# Side-chain changes in a minibinder against Cas2

The site on the bacterial CRISPR-associated endoribonuclease Cas2 posed a problem of mixed chemistry. Acidic side chains lay beside aliphatic and aromatic ones and an arginine, across helix, strand and loop. A partner had to accommodate these charges while covering the nonpolar surface between them.

Target sequence: MSVEKTPNLILVYDIVDDRKRTKIADVCLDYGLDRIQYSAFVGWLIPAKQQELFTKIRRILGKSPGNVQLLPICADDWKKRRVIDQPDKG

Starting binder, 90 residues: NRRDALSPKTRRIVDRLYARARAAIERGDAQHVSLAAFDFVVVIGRMKSDEERAVIREMLSEVRRMYERSGIRASASDAARLREYFAETD

A model of the two together, with the target as the first chain:
Amino acid sequence: MSVEKTPNLILVYDIVDDRKRTKIADVCLDYGLDRIQYSAFVGWLIPAKQQELFTKIRRILGKSPGNVQLLPICADDWKKRRVIDQPDKG
Amino acid sequence: NRRDALSPKTRRIVDRLYARARAAIERGDAQHVSLAAFDFVVVIGRMKSDEERAVIREMLSEVRRMYERSGIRASASDAARLREYFAETD
């Protein structure tokens, strides 16, 4: 029950190295995540897959400067999320 | 159609990107069109064969045509990004 309660996730990052940033995005796509901002992905992965994903990302980033966070989110909180979307009209 | 050139995993990824781009276009959301287009470029960049790249480029060309016909007014930054990502089709 608890394992199934937090399968939603958000992955956010700020990574300096362009090649590593692209490789990390590629891994996110392979795990079925969707990009919601240029440095943020969301998805649905059981906790074991979330851990596997983060381990791969850690290996890609290595000692390069950067910040990566994976936040598990329960279905209820995901449904309640609030969004403001005000495009820059230049 | 040459979609048979794509692995099942790659086909699933690009079909999902296409669906997300189409939905974003239908709701007038240039930012999410841009995010999907960016990930098309990421996937094209990892393909090993010209045939695979051509198939995915054609899918992105279809997204471009839908977007251009949609009349969506994008922010200056989203418009510039879309111009860059859609350049991959030519």

All complexes were modelled, and the binding outcomes drawn from them are predictions rather than measurements. Each step altered the best design so far, called the reference, and was compared with it. All changes were to the binder.

## 1. p.Leu35Ile

With p.Leu35Ile, in helix 2, the modelled interaction became much weaker. Leucine had rested against target Arg35, Ile36, Gln37 and Tyr38. Isoleucine lost Ile36, perhaps because branching near the backbone altered its reach. A new hydrogen bond from binder Arg46 to the backbone of target Asp26 did not compensate.

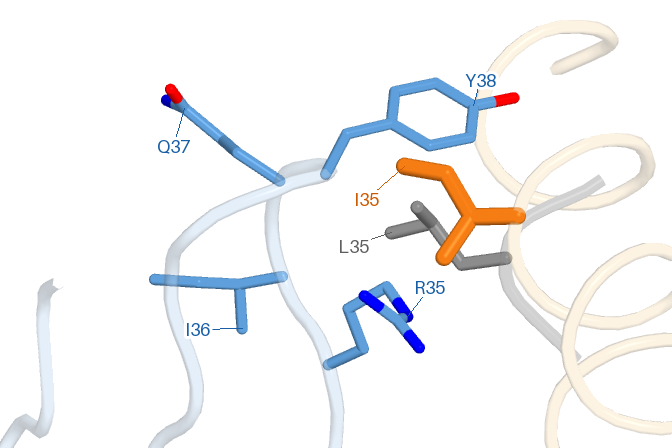
p.Leu35Ile beside target Arg35, Ile36, Gln37 and Tyr38, with the old side chain gray, the new one orange and target residues blue. The close-ups each come from a single predicted structure, whose polar contacts are dashed; the text goes by what most predictions agree on, which may be fewer bonds.

## 2. p.Leu35Phe

The change p.Leu35Phe was computed to be favorable and was carried into the reference. Phenylalanine met the same target residues as leucine, Ile36 included. The contacts alone did not explain the gain, although a broad, flat ring may have covered this surface more fully.

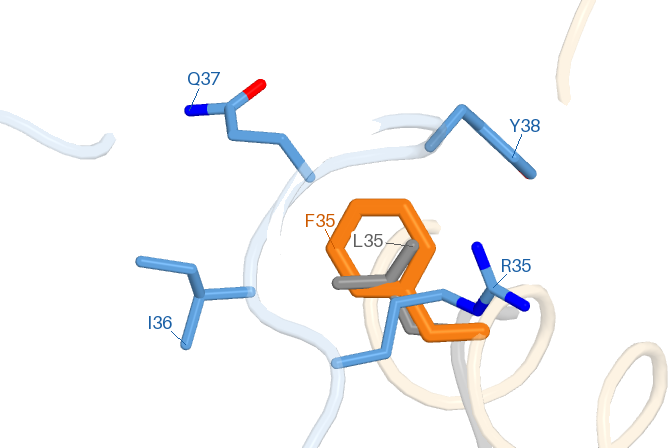
p.Leu35Phe with target Arg35, Ile36, Gln37 and Tyr38.

## 3. p.His32Phe

In helix 2, p.His32Phe was predicted to be neutral and was not retained. Histidine had only grazed target Asp85, whereas phenylalanine lay against target Ile36. The pairing was chemically reasonable but brought no evident advantage.

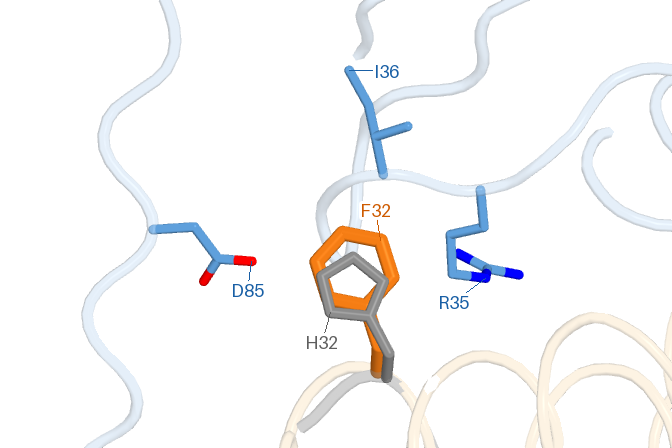
p.His32Phe with target Arg35, Ile36 and Asp85.

## 4. p.Phe35Arg

The p.Phe35Arg variant scored far below the reference. No reliable binding geometry emerged. Replacing the ring with a cation beside the target's own Arg35 plausibly combined repulsion with a loss of nonpolar packing.

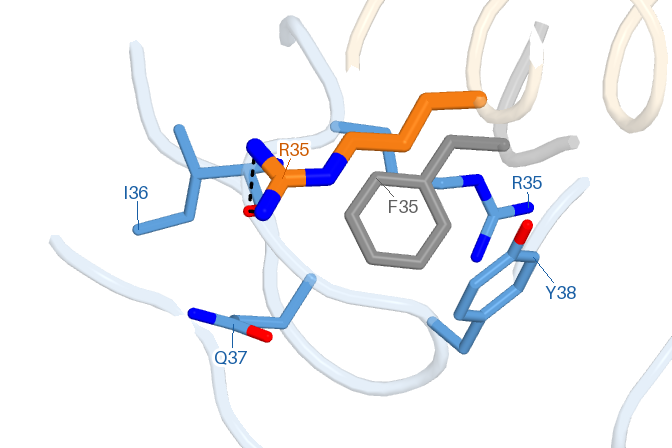
p.Phe35Arg with target Arg35, Ile36, Gln37 and Tyr38.

## 5. p.Phe35Gln

The change p.Phe35Gln was predicted to be strongly deleterious. Glutamine kept target Arg35, Gln37 and Tyr38 but, like isoleucine, missed Ile36. Binder Ile13 also left target Leu29, and binder Phe38 left target Tyr38, while binder Lys9 gained a hydrogen bond to the backbone of target Asp30. An uncharged amide was apparently a poor substitute for a hydrophobic group.

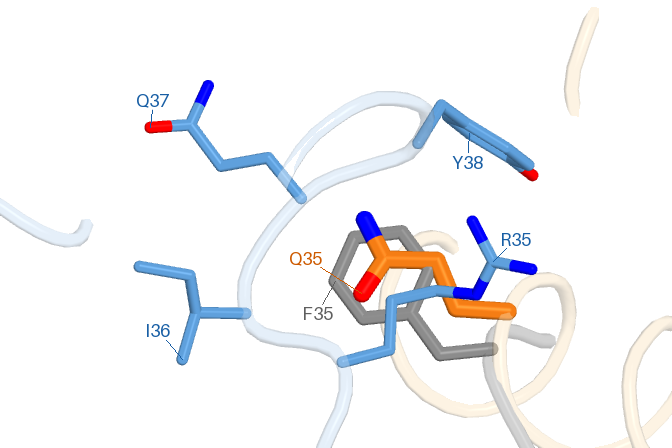
p.Phe35Gln with target Arg35, Ile36, Gln37 and Tyr38.

## 6. p.Asn1Ser

At the amino terminus, p.Asn1Ser scored about level with the reference, which was kept. Neither residue touched the target consistently, as expected for a position outside the interface.

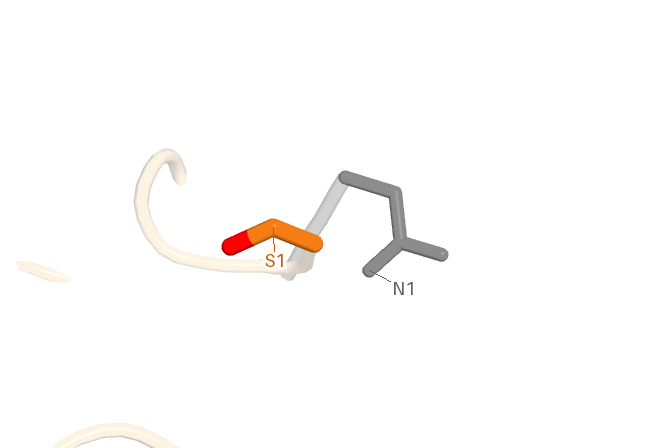
p.Asn1Ser, with the old binder laid onto the new pose and no target residue near enough to draw.

## 7. p.Arg16His, p.Arg46Met and p.Arg81Glu

Together, p.Arg16His, p.Arg46Met and p.Arg81Glu were computed to be highly unfavorable. The binder could not be placed with confidence. In the reference, Arg16 (helix 1) formed a salt bridge with target Asp34, Arg46 (helix 2) paired with target Asp26 and Asp30, and Arg81 (helix 4) lay against target Tyr38. Removing positive charge opposite an acidic surface was a likely cause, but the individual effects could not be separated.

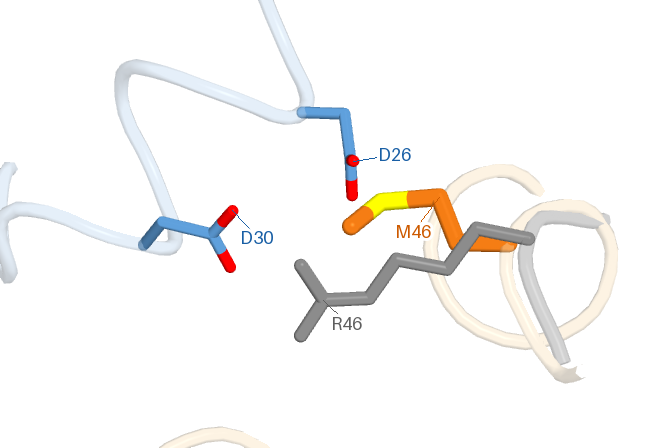
p.Arg46Met with target Asp26 and Asp30, the variant laid onto the earlier design's pose.

## 8. p.Arg16Tyr

The p.Arg16Tyr variant was far inferior by the score. Its position on the target was uncertain. Tyrosine offered bulk and a hydroxyl but no positive charge, suggesting that the salt bridge to target Asp34 mattered.

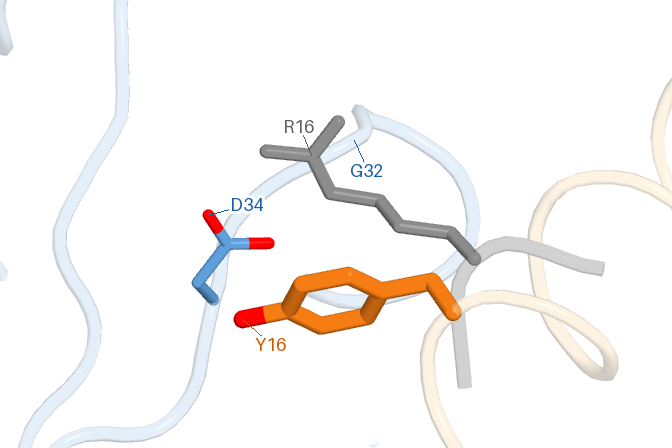
p.Arg16Tyr with target Gly32 and Asp34.

## 9. p.Arg20Trp

In helix 1, p.Arg20Trp made the modelled interaction much weaker. Arginine had formed a salt bridge with target Asp34 and a hydrogen bond to the backbone of target Arg35. The variant gave no dependable complex, probably because a neutral indole could not perform both roles.

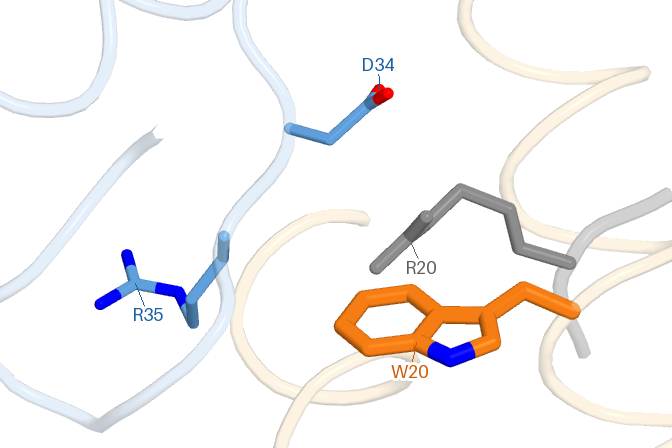
p.Arg20Trp with target Asp34 and Arg35.

## 10. p.Arg20Tyr

For p.Arg20Tyr, the predicted effect was severely deleterious. The binder shifted, and tyrosine lay against target Tyr38 in place of arginine's links to Asp34 and Arg35. Binder Val42 lost target Asp26 and Leu29, and the backbone hydrogen bond between binder Ser75 and target Asp88 disappeared. Arg20 thus seemed to help position the whole binder.

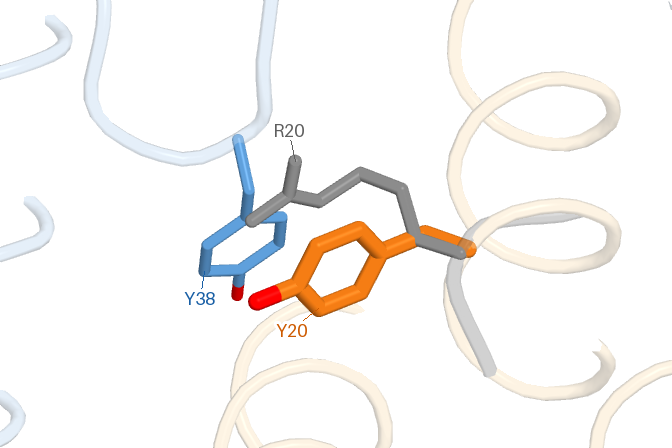
p.Arg20Tyr with target Tyr38, the old binder laid onto the new pose.

## 11. p.Arg16Gln

The change p.Arg16Gln scored far below the reference. Glutamine, shorter and uncharged, made no lasting contact with the target, and binder Val42 lost target Thr22. As with tyrosine, hydrogen-bonding capacity apparently could not replace the charge facing target Asp34.

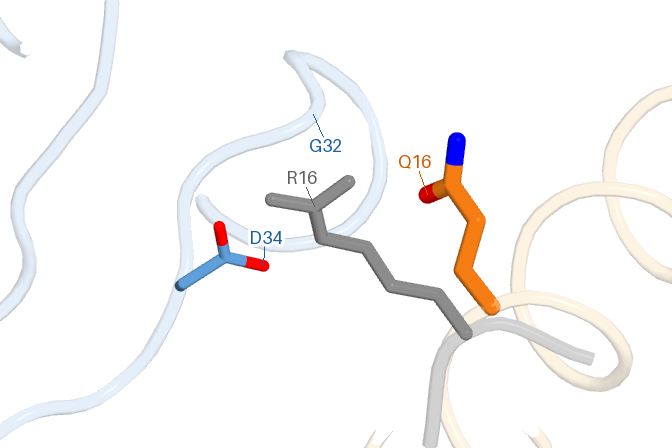
p.Arg16Gln with target Gly32 and Asp34.

## 12. p.Val42Asn, p.Arg46His and p.Ser75Lys

The combination of p.Val42Asn, p.Arg46His and p.Ser75Lys was computed to be very unfavorable. In helix 2, valine had covered target Thr22, Asp26 and Leu29, whereas asparagine retained only Thr22. Histidine touched Thr22 and hydrogen-bonded to Asp26, but the salt bridges to Asp26 and Asp30 were gone. In the binder loop, Lys75 stayed against target Asp88 with altered hydrogen bonding. Binder Arg20 also lost its bond to the target backbone. Both packing and charge pairing had suffered, and no single change could be blamed.

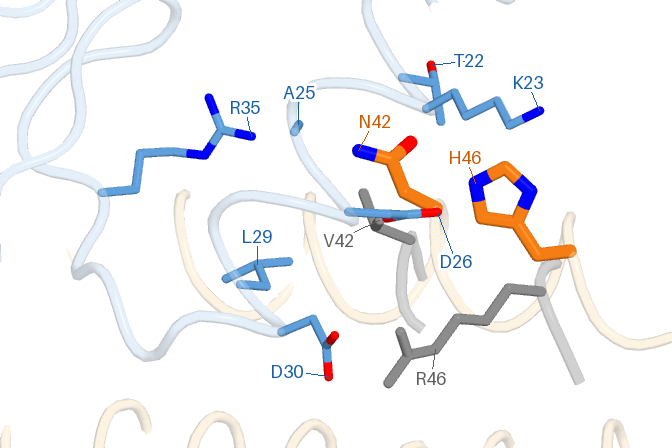
p.Arg46His and p.Val42Asn with nearby target residues, including Thr22, Asp26, Leu29 and Asp30.

## 13. p.Phe35Glu

With p.Phe35Glu, the design was far inferior by the score. The model did not settle on a trustworthy arrangement. Although glutamate might have paired with target Arg35, the result suggested that this position needed a well-shaped hydrophobic group rather than either charge.

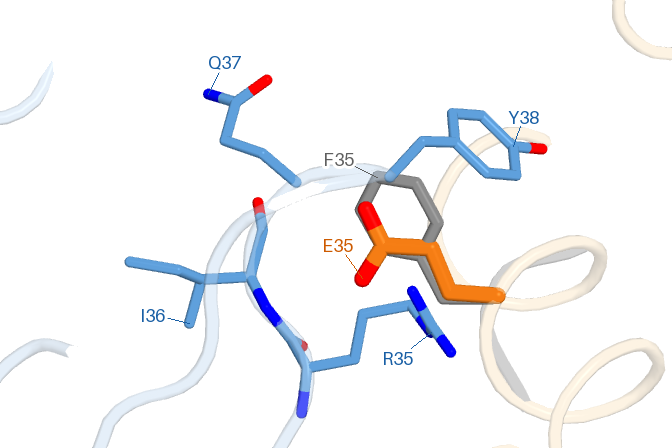
p.Phe35Glu with target Arg35, Ile36, Gln37 and Tyr38, the variant laid onto the earlier design's pose.

## 14. p.Leu17Lys

In helix 1, p.Leu17Lys was predicted to be strongly deleterious. No convincing docked structure resulted. Leucine had only brushed target Leu29, so direct contacts explained little. Lysine may have disturbed the binder's own packing or placed a charge in nonpolar surroundings.

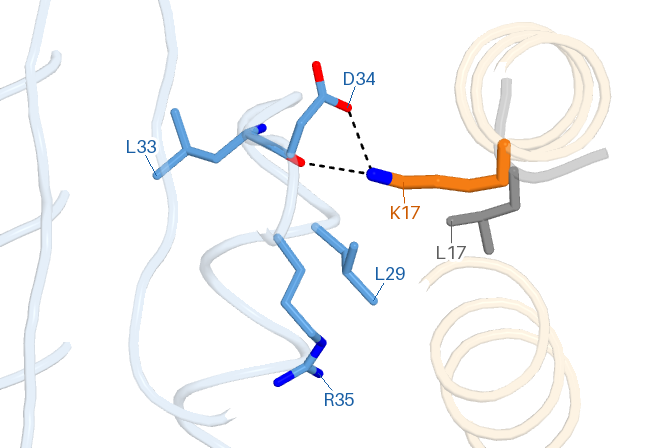
p.Leu17Lys with target Leu29, Leu33, Asp34 and Arg35.

## 15. p.Phe38Leu

The modelled interaction grew stronger with p.Phe38Leu, and this variant became the reference. Both side chains, in helix 2, lay against target Arg35 and Tyr38, so the contacts did not account for the gain. The smaller leucine may have fitted more easily beside binder Phe35, one turn away.

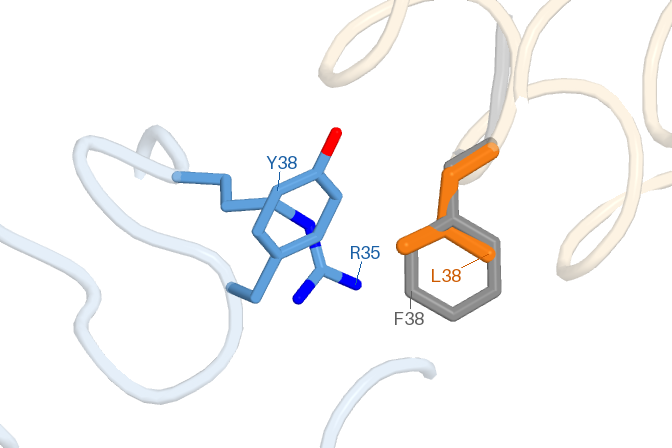
p.Phe38Leu with target Arg35 and Tyr38.

## 16. p.Lys9Gln, p.His32Phe and p.Arg73Trp

Jointly, p.Lys9Gln, p.His32Phe and p.Arg73Trp scored above the reference and were retained. In helix 1, Gln9 hydrogen-bonded to the backbone of target Asp30, a residue lysine had simply rested against. Phe32 again met target Ile36. In the binder loop, arginine had scarcely reached target Lys89 and Gly90, whereas tryptophan lay along Asp88, Lys89 and Gly90, although binder Ser75 lost its backbone-to-backbone bond with Asp88. The broad indole may have suited this target loop, but credit belonged to the set, and p.His32Phe alone had been neutral in an earlier background.

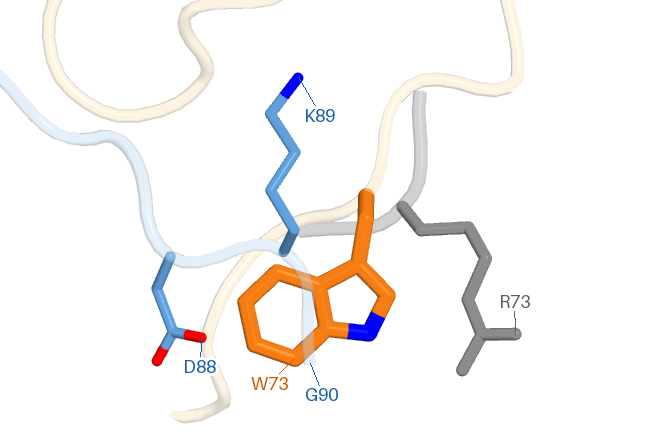
p.Arg73Trp with target Asp88, Lys89 and Gly90.

## The resulting design

The best design carried p.Lys9Gln, p.His32Phe, p.Leu35Phe, p.Phe38Leu and p.Arg73Trp. It scored far above the starting binder, and its interface was predicted with confidence.

Final sequence: NRRDALSPQTRRIVDRLYARARAAIERGDAQFVSFAALDFVVVIGRMKSDEERAVIREMLSEVRRMYERSGIWASASDAARLREYFAETD

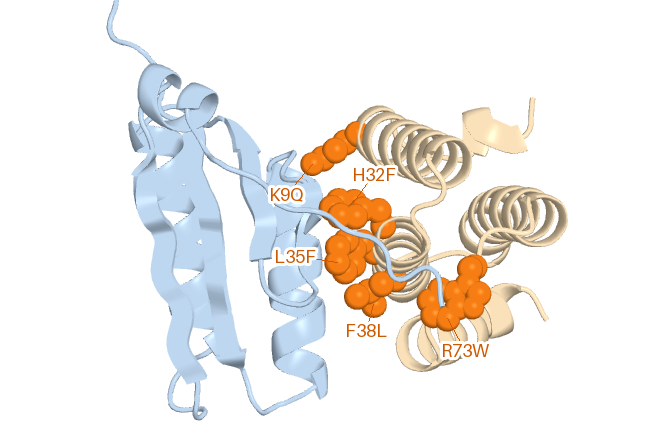
The final complex, with the target pale blue, the binder pale orange and side chains differing from the start as orange spheres.

## What the predictions favored

The predictions favored a hydrophobic center flanked by arginines. Binder position 35 did best with phenylalanine spanning target Arg35 through Tyr38, and position 38 preferred leucine to phenylalanine. Binder Arg16 and Arg20 both paired with target Asp34, with Arg20 also bonding to the target backbone.

Support was less direct for binder Val42 and Arg46 against the target helix bearing Asp26, Leu29 and Asp30, and for Arg81 against target Tyr38, because these were changed only in groups. The same limit applied to Gln9 and Trp73. Binder Ile13, Ser34 and Asp39 contacted target Leu29, Tyr38 and Arg35, respectively, but were never varied.

The predictions argued against polar, charged or beta-branched residues at binder position 35, lysine at position 17, and neutral replacements for the arginines facing target Asp34.